A lone arginine sits in a loop at this site, in the company of valines, leucines, prolines and a few polar side chains. The target is a thiamine-binding protein domain-containing protein from Thermococci, possibly just one domain of it, and the binder is a helical miniprotein of 67 residues. Every structure and every effect on binding described here was computed rather than measured.

Target sequence: MGVIIEFVIVPLGELSLSKYIAHVVKLLEGKRVKYQLTPMGTIIEVPTLREGLKIVEEAHEAMFALGAKRVSTTIRIDDRRDKDRKMEDKVKSVFEKVRGDKD

Starting binder, the first parent: SEEEAARRAQARLDRARFERLDRRLRAGGPRMREEAEPFRREFEGLPVEARSLFVAMFAINVDYLLN

Modelled complex:
């Protein structure tokens, strides 16, 4: 279970977006990262936040190397570390309520 | 197949979103209409699986161009 990062990197004012899209896809394929292209942007799953943010930074910087002069990047991070405890507590609580209502 | 149906459904959504953004951009006037043509060519030329990302980027670029 890792960190989910949703990001959109936009080379503002550019009249061509396809070369930027191709580069992002190629970068993600090269990193062998789980990713999904969505209408809200790119979603990646990475082992750590640091690794994920390095990928986003690399993609952001690449926009300038490809000719962009201004880049807008939005990042949303979902770092889930609570699920296993929460599920165990929920199951235990349900069992206690059920057994308390015997006969 | 269910995978093919899901791909077709996503392609329809991506196109609908593109068309809405295209209309919004063109409503910005003659200069915006000229700038809209390259984006349409690129959307149409992209493989279907890349169109979702294009639309995500285009939405933000449209906001920038109109403001």
């Amino acid at each position: 279970m890792g960190v989910i990062i949703e990001f959109v990197i936009v080379p503002l004012g550019e009249l061509s977006l396809s070369k930027y899209i191709a580069h992002v896809v190629k970068l993600l394929e090269g990193k062998r990262v789980k990713y999904q292209l969505t209408p809200m942007g790119t979603i990646i799953e990475v082992p750590t936040l640091r690794e994920g943010l390095k990928i986003v930074e690399e993609a952001h910087e690449a926009m300038f190397a490809l000719g962009a002069k201004r880049v807008s990047t939005t990042i949303r991070i979902d770092d889930r570390r609570d699920k296993d405890r929460k599920m165990e507590d929920k199951v235990k609580s349900v069992f206690e309520k059920v057994r308390g209502d015997k006969d | 197949s269910e995978e093919e149906a899901a791909r077709r459904a996503q392609a329809r959504l991506d196109r609908a979103r593109f068309e809405r953004l295209d209309r919004r951009l063109r409503a910005g006037g003659p200069r915006m209409r000229e700038e809209a043509e390259p984006f349409r060519r690129e959307f149409e030329g992209l493989p279907v699986e890349a169109r979702s990302l294009f639309v995500a980027m285009f939405a933000i670029n449209v906001d920038y161009l109109l403001n």

## Round 1: Y64L

Tyr64, in the binder's third helix, lay against the target's loop residues Leu12, Gly13 and Arg70. Its replacement by leucine was disfavored by the calculation. The variant could not be placed reliably on the target, but a smaller aliphatic group presumably could not cover the surface spanned by the ring.

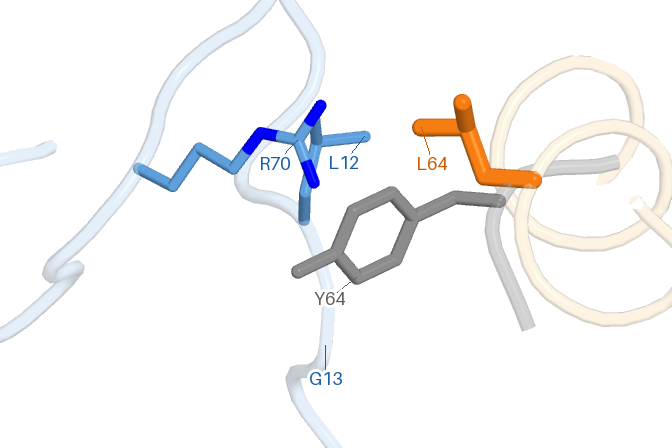
Y64L, with the old side chain in gray, the new one in orange, and target residues Leu12, Gly13 and Arg70 in blue. In every panel, a dashed line is a polar contact in that particular model; some don't hold up in repeat predictions, and the text doesn't count them.

## Round 2: A50K

A50K put a lysine in helix 3 where alanine had only grazed the target's Leu37. The variant underperformed in silico and gave no dependable binding geometry. A long, charged side chain may be hard to accommodate beside this nonpolar surface.

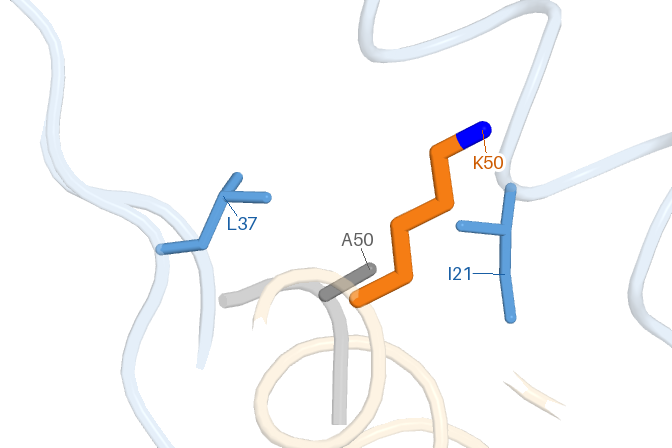
A50K beside target residues Ile21 and Leu37.

## Round 3: I60V

Ile60 of binder helix 3 rested on Val8 and Val10 in a target strand. Trimming it to valine was predicted to be neutral, and the parent was kept. Val60 touched only Val10, and other contacts shifted: binder Leu53 reached target Val24, for example, while binder Asn61 lost its hydrogen bond to the target's Glu14 backbone. The gains and losses may have roughly cancelled.

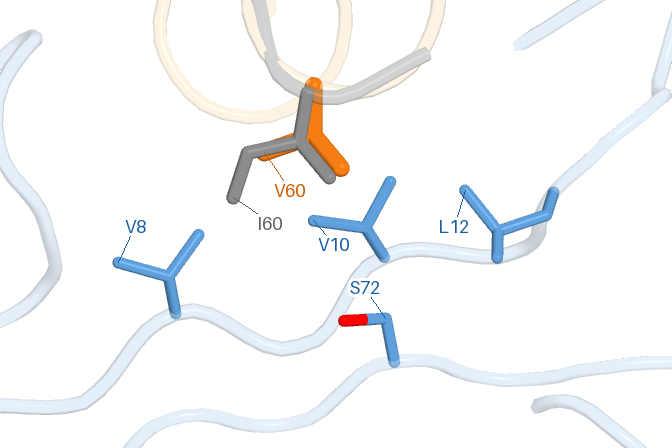
I60V with Val8, Val10, Leu12 and Ser72 of the target.

## Round 4: F54R

Arginine replaced Phe54, a helix 3 residue seated against Leu17 and Ile21 on a target helix. The calculation strongly disfavored this change. No trustworthy pose emerged; the likely cost was that of pushing a charge into a hydrophobic contact.

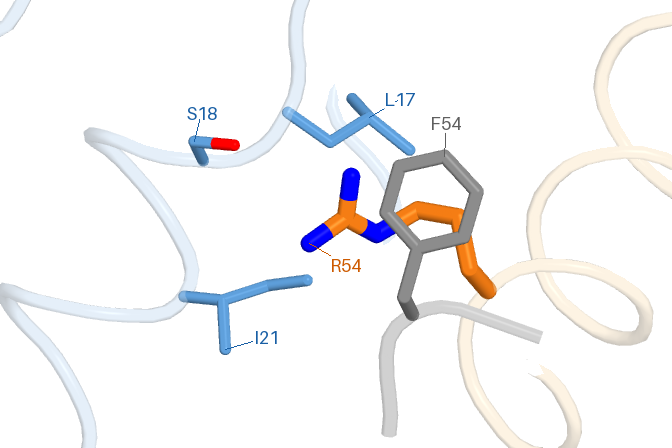
F54R near the target's Leu17, Ser18 and Ile21.

## Round 5: Y64A

Y64A left just a methyl group where the binder's tyrosine had met target Leu12, Gly13 and Arg70. It was predicted to be deleterious. As with leucine, the complex was too uncertain to read, though both results suggested a need for the ring's broad surface.

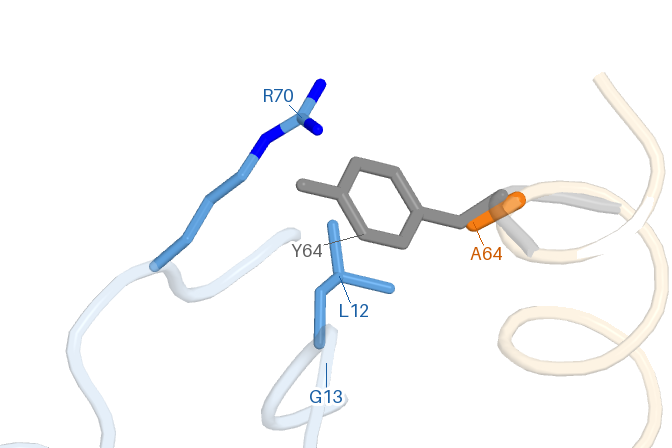
Y64A and target residues Leu12, Gly13 and Arg70.

## Round 6: E42H

Glu42 in binder helix 2 hydrogen-bonded to the target's Ser16 and Ser18 and to the backbone of Leu17 and Ser18. With histidine in its place, the design underperformed badly in silico and had no convincing docked arrangement. A carboxylate suits the start of a helix, where backbone amides lack partners, and histidine probably could not accept the same set of bonds.

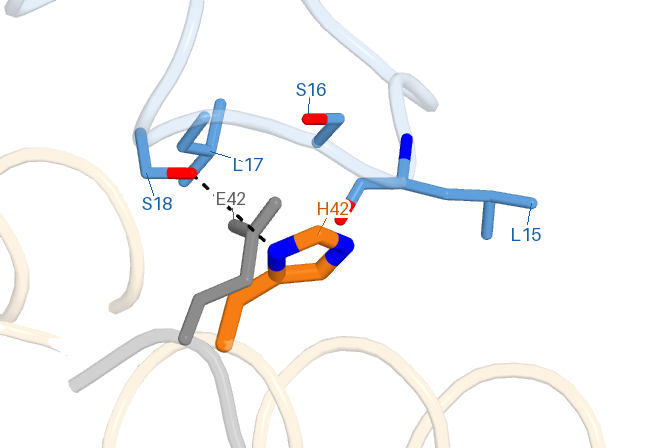
E42H alongside the target segment from Leu15 to Ser18.

## Round 7: F54H

Histidine was next tried at binder Phe54, keeping a ring opposite target Leu17 and Ile21. The replacement was disfavored by the calculation, and the binder's placement was again unresolved. Taken with the arginine result, this suggested that the position needs a nonpolar surface, which a small polar ring supplies poorly.

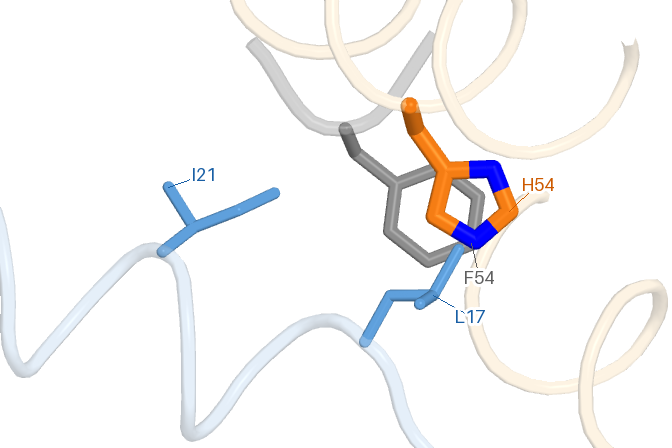
F54H with the target's Leu17 and Ile21.

## Round 8: F39Y

F39Y added a hydroxyl to a helix 2 ring that leaned on target Leu15 and Leu17. The modelled interface improved greatly, and this variant became the parent.

Tyr39 kept both leucine contacts and formed a hydrogen bond to the backbone of target Glu14. Elsewhere, binder Pro38 met target Leu15, and binder Asn61 gained a contact with target Leu12 and a hydrogen bond to the Pro11 backbone. The hydroxyl probably helped fasten the target loop at no cost to the ring's packing.

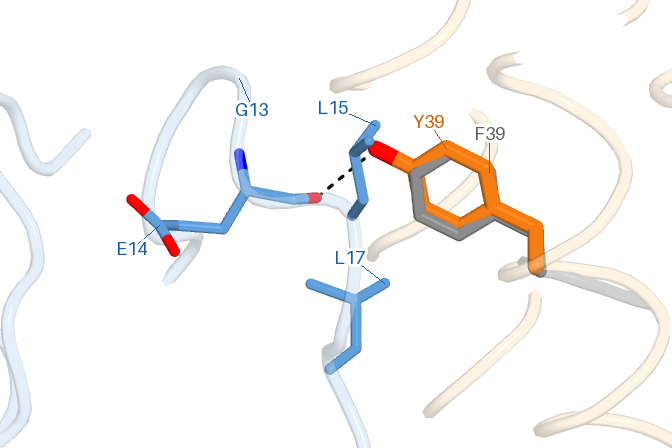
F39Y among target residues Gly13, Glu14, Leu15 and Leu17.

## Round 9: N61Q

In the new parent, Asn61 of helix 3 touched target Leu12 and bonded to the backbone of Pro11, Gly13 and Glu14. Lengthening it to glutamine was predicted to be beneficial, so F39Y/N61Q was carried forward as the parent.

Gln61 retained those bonds and lay against target Val10, Leu12 and Gly13, although binder Pro38 lost its contact with Leu15. The extra methylene seems to have added packing while leaving the amide within reach of the loop backbone.

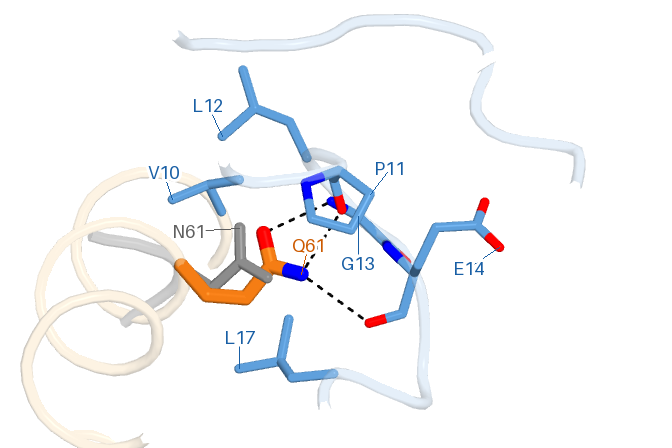
N61Q with the target's Val10 to Glu14 stretch and Leu17.

## Round 10: A56V

Ala56 in binder helix 3, which just brushed target Val8 and Pro39, was enlarged to valine. The calculation had no real preference, and the replacement was not kept. Val56 made fuller contact with both residues, so the contacts alone do not explain the lack of gain.

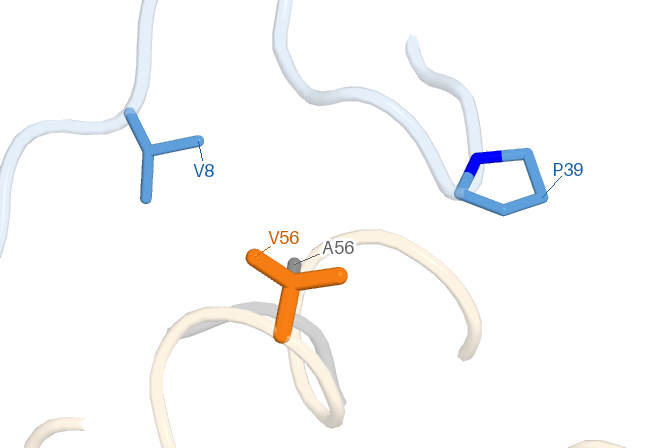
A56V next to target Val8 and Pro39.

## Round 11: Y64L

Y64L was repeated on F39Y/N61Q, where the tyrosine still covered target Leu12, Gly13 and Arg70. The modelled interface deteriorated sharply. Leu64 reached only Leu12; in addition, binder Tyr39 lost contact with target Leu15, and binder Glu42 lost its hydrogen bonds to target Ser18. The ring may therefore help seat the binder well beyond its own neighborhood.

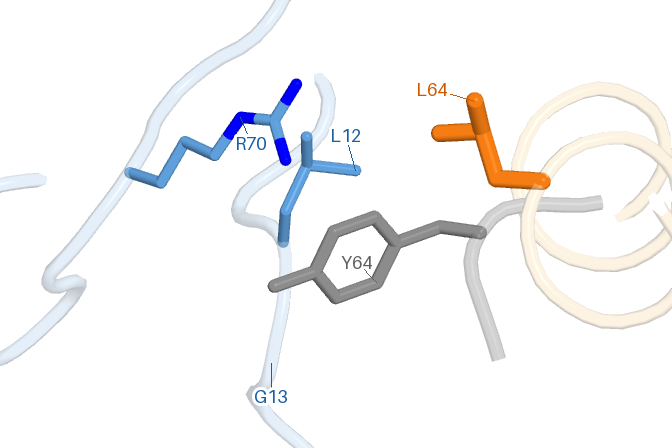
Y64L shown with Leu12, Gly13 and Arg70 of the target.

## Round 12: Y64M

Methionine, longer and more flexible than leucine, then took the place of binder Tyr64 against the same target residues. It was predicted to be strongly deleterious. Met64 likewise touched only Leu12, and binder Gln61 no longer packed against Leu12 or Gly13. Hydrophobic length was apparently no substitute for a flat ring that can lie across a glycine and reach an arginine.

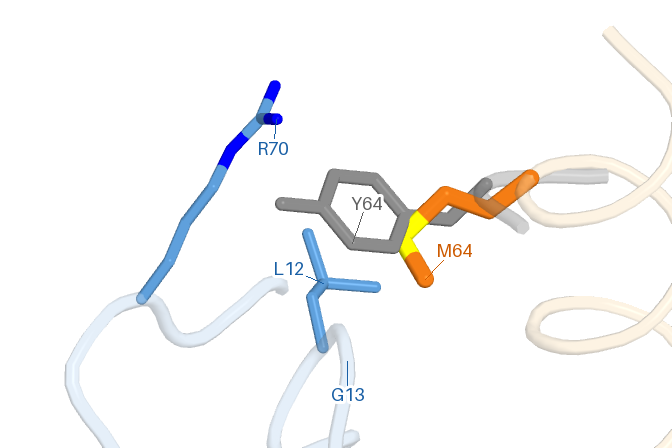
Y64M near target residues Leu12, Gly13 and Arg70.

## Round 13: I60F

Binder Ile60, which in this parent rested on target Val10 alone, was replaced by phenylalanine. The variant underperformed in silico. Phe60 touched Val8 as well as Val10, but the binder lost contacts between its Met57 and target Val10, its Gln61 and Gly13, and its Leu46 and Ser18. The bulky ring may have nudged its neighbors away from the target.

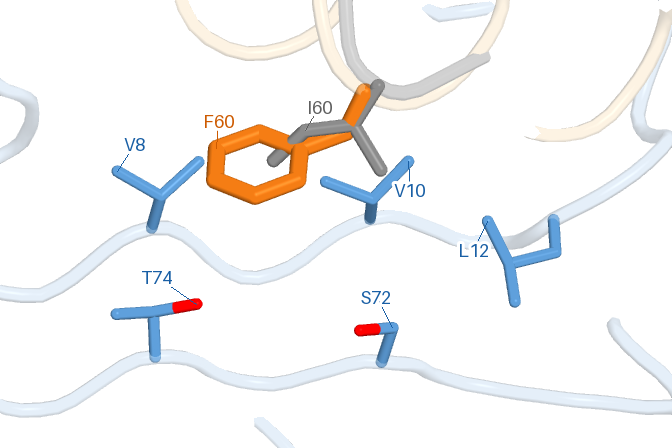
I60F with target residues Val8, Val10, Leu12, Ser72 and Thr74.

## Round 14: A50N

A50N introduced an uncharged amide at the binder alanine that skimmed target Leu37. The calculation disfavored it. Asn50 picked up target Ile21, while Leu46, in a binder loop, lost touch with target Ser18. As with lysine, added size or polarity near a hydrophobic patch was a plausible cause, though these variants could not separate the two.

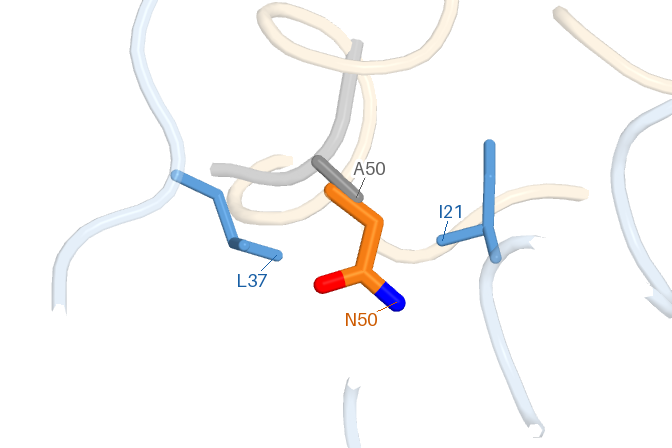
A50N and the target's Ile21 and Leu37.

## Round 15: I60L

Exchanging binder Ile60 for leucine changed the branching, but not the size, of the side chain on target Val10. This was predicted to be deleterious. Leu60 still touched Val10, so the contacts offered no explanation. Since valine was tolerated on the earlier parent, whereas leucine and phenylalanine were not on this one, the position may prefer a beta-branched shape.

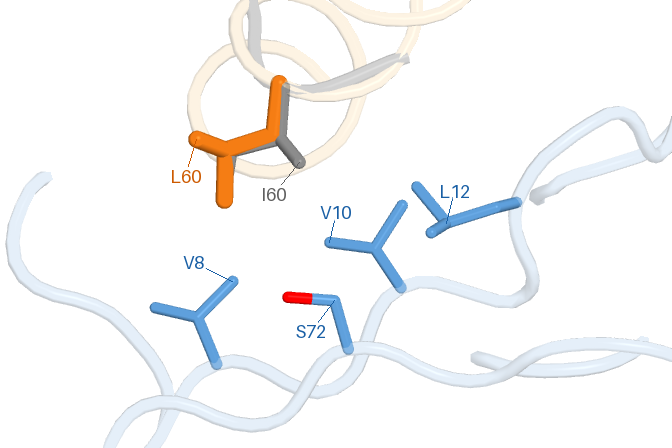
I60L beside Val8, Val10, Leu12 and Ser72 of the target.

## Round 16: Q61L

Leucine replaced binder Gln61, which lay against target Val10, Leu12 and Gly13 and bonded to the backbone of Pro11, Gly13 and Glu14. The modelled interface deteriorated. Leu61 touched target Leu12 and Leu17 but made none of the hydrogen bonds. It probably left the loop backbone without the polar partner that asparagine and glutamine had both provided.

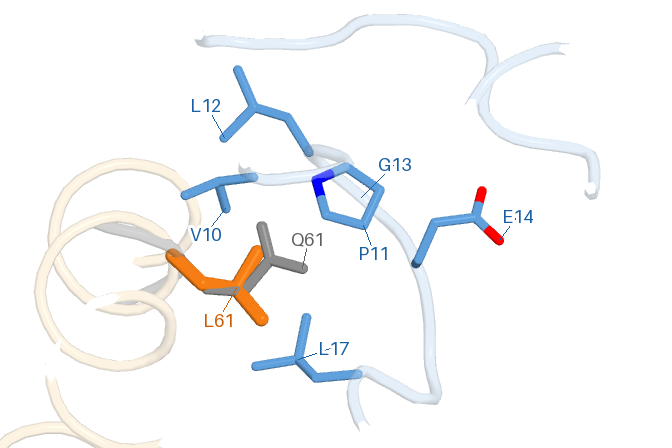
Q61L with target residues Val10 through Glu14 and Leu17.

## The resulting design

The best design overall was F39Y/N61Q, which far outperformed the starting binder in silico and had a confidently predicted interface.

Final binder: SEEEAARRAQARLDRARFERLDRRLRAGGPRMREEAEPYRREFEGLPVEARSLFVAMFAIQVDYLLN

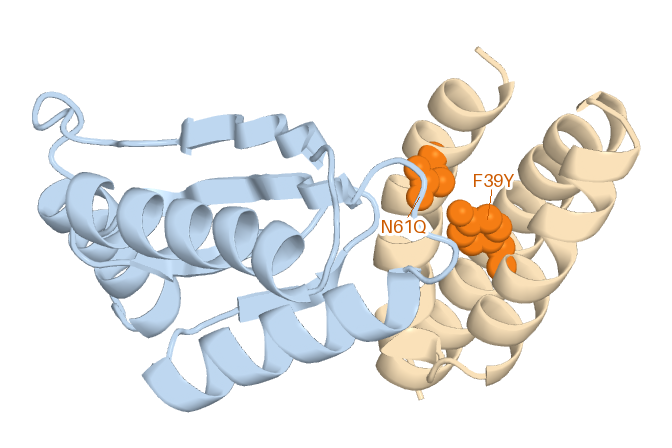
The whole final complex, with the target in pale blue, the binder in pale orange and the F39Y/N61Q side chains as orange spheres.

## What this target wants

The predictions favor a hydrophobic face on helix 3, accompanied by polar groups that pair with the target's backbone. Binder Leu53, Phe54, Met57 and Phe58 together cover target Leu17 and Ile21, and a beta-branched residue at position 60 suits target Val10. A tyrosine at binder position 64 spans target Leu12, Gly13 and Arg70.

For the polar contacts, the calculations prefer tyrosine at binder position 39 and glutamine at 61, both bonding to the backbone of the target's Pro11 to Glu14 stretch. They also favor keeping glutamate at 42, facing the start of the target helix around Ser16 to Ser18.

They argue against polar or charged residues at binder position 54, aliphatic ones at 64, larger polar ones at 50, leucine or phenylalanine at 60, and giving up the carboxylate at 42 or the amide at 61. Extra hydrophobic contact alone, at 56 or 60, brought no predicted benefit; the favored replacements were small ones that preserved a residue's existing interactions and added to them.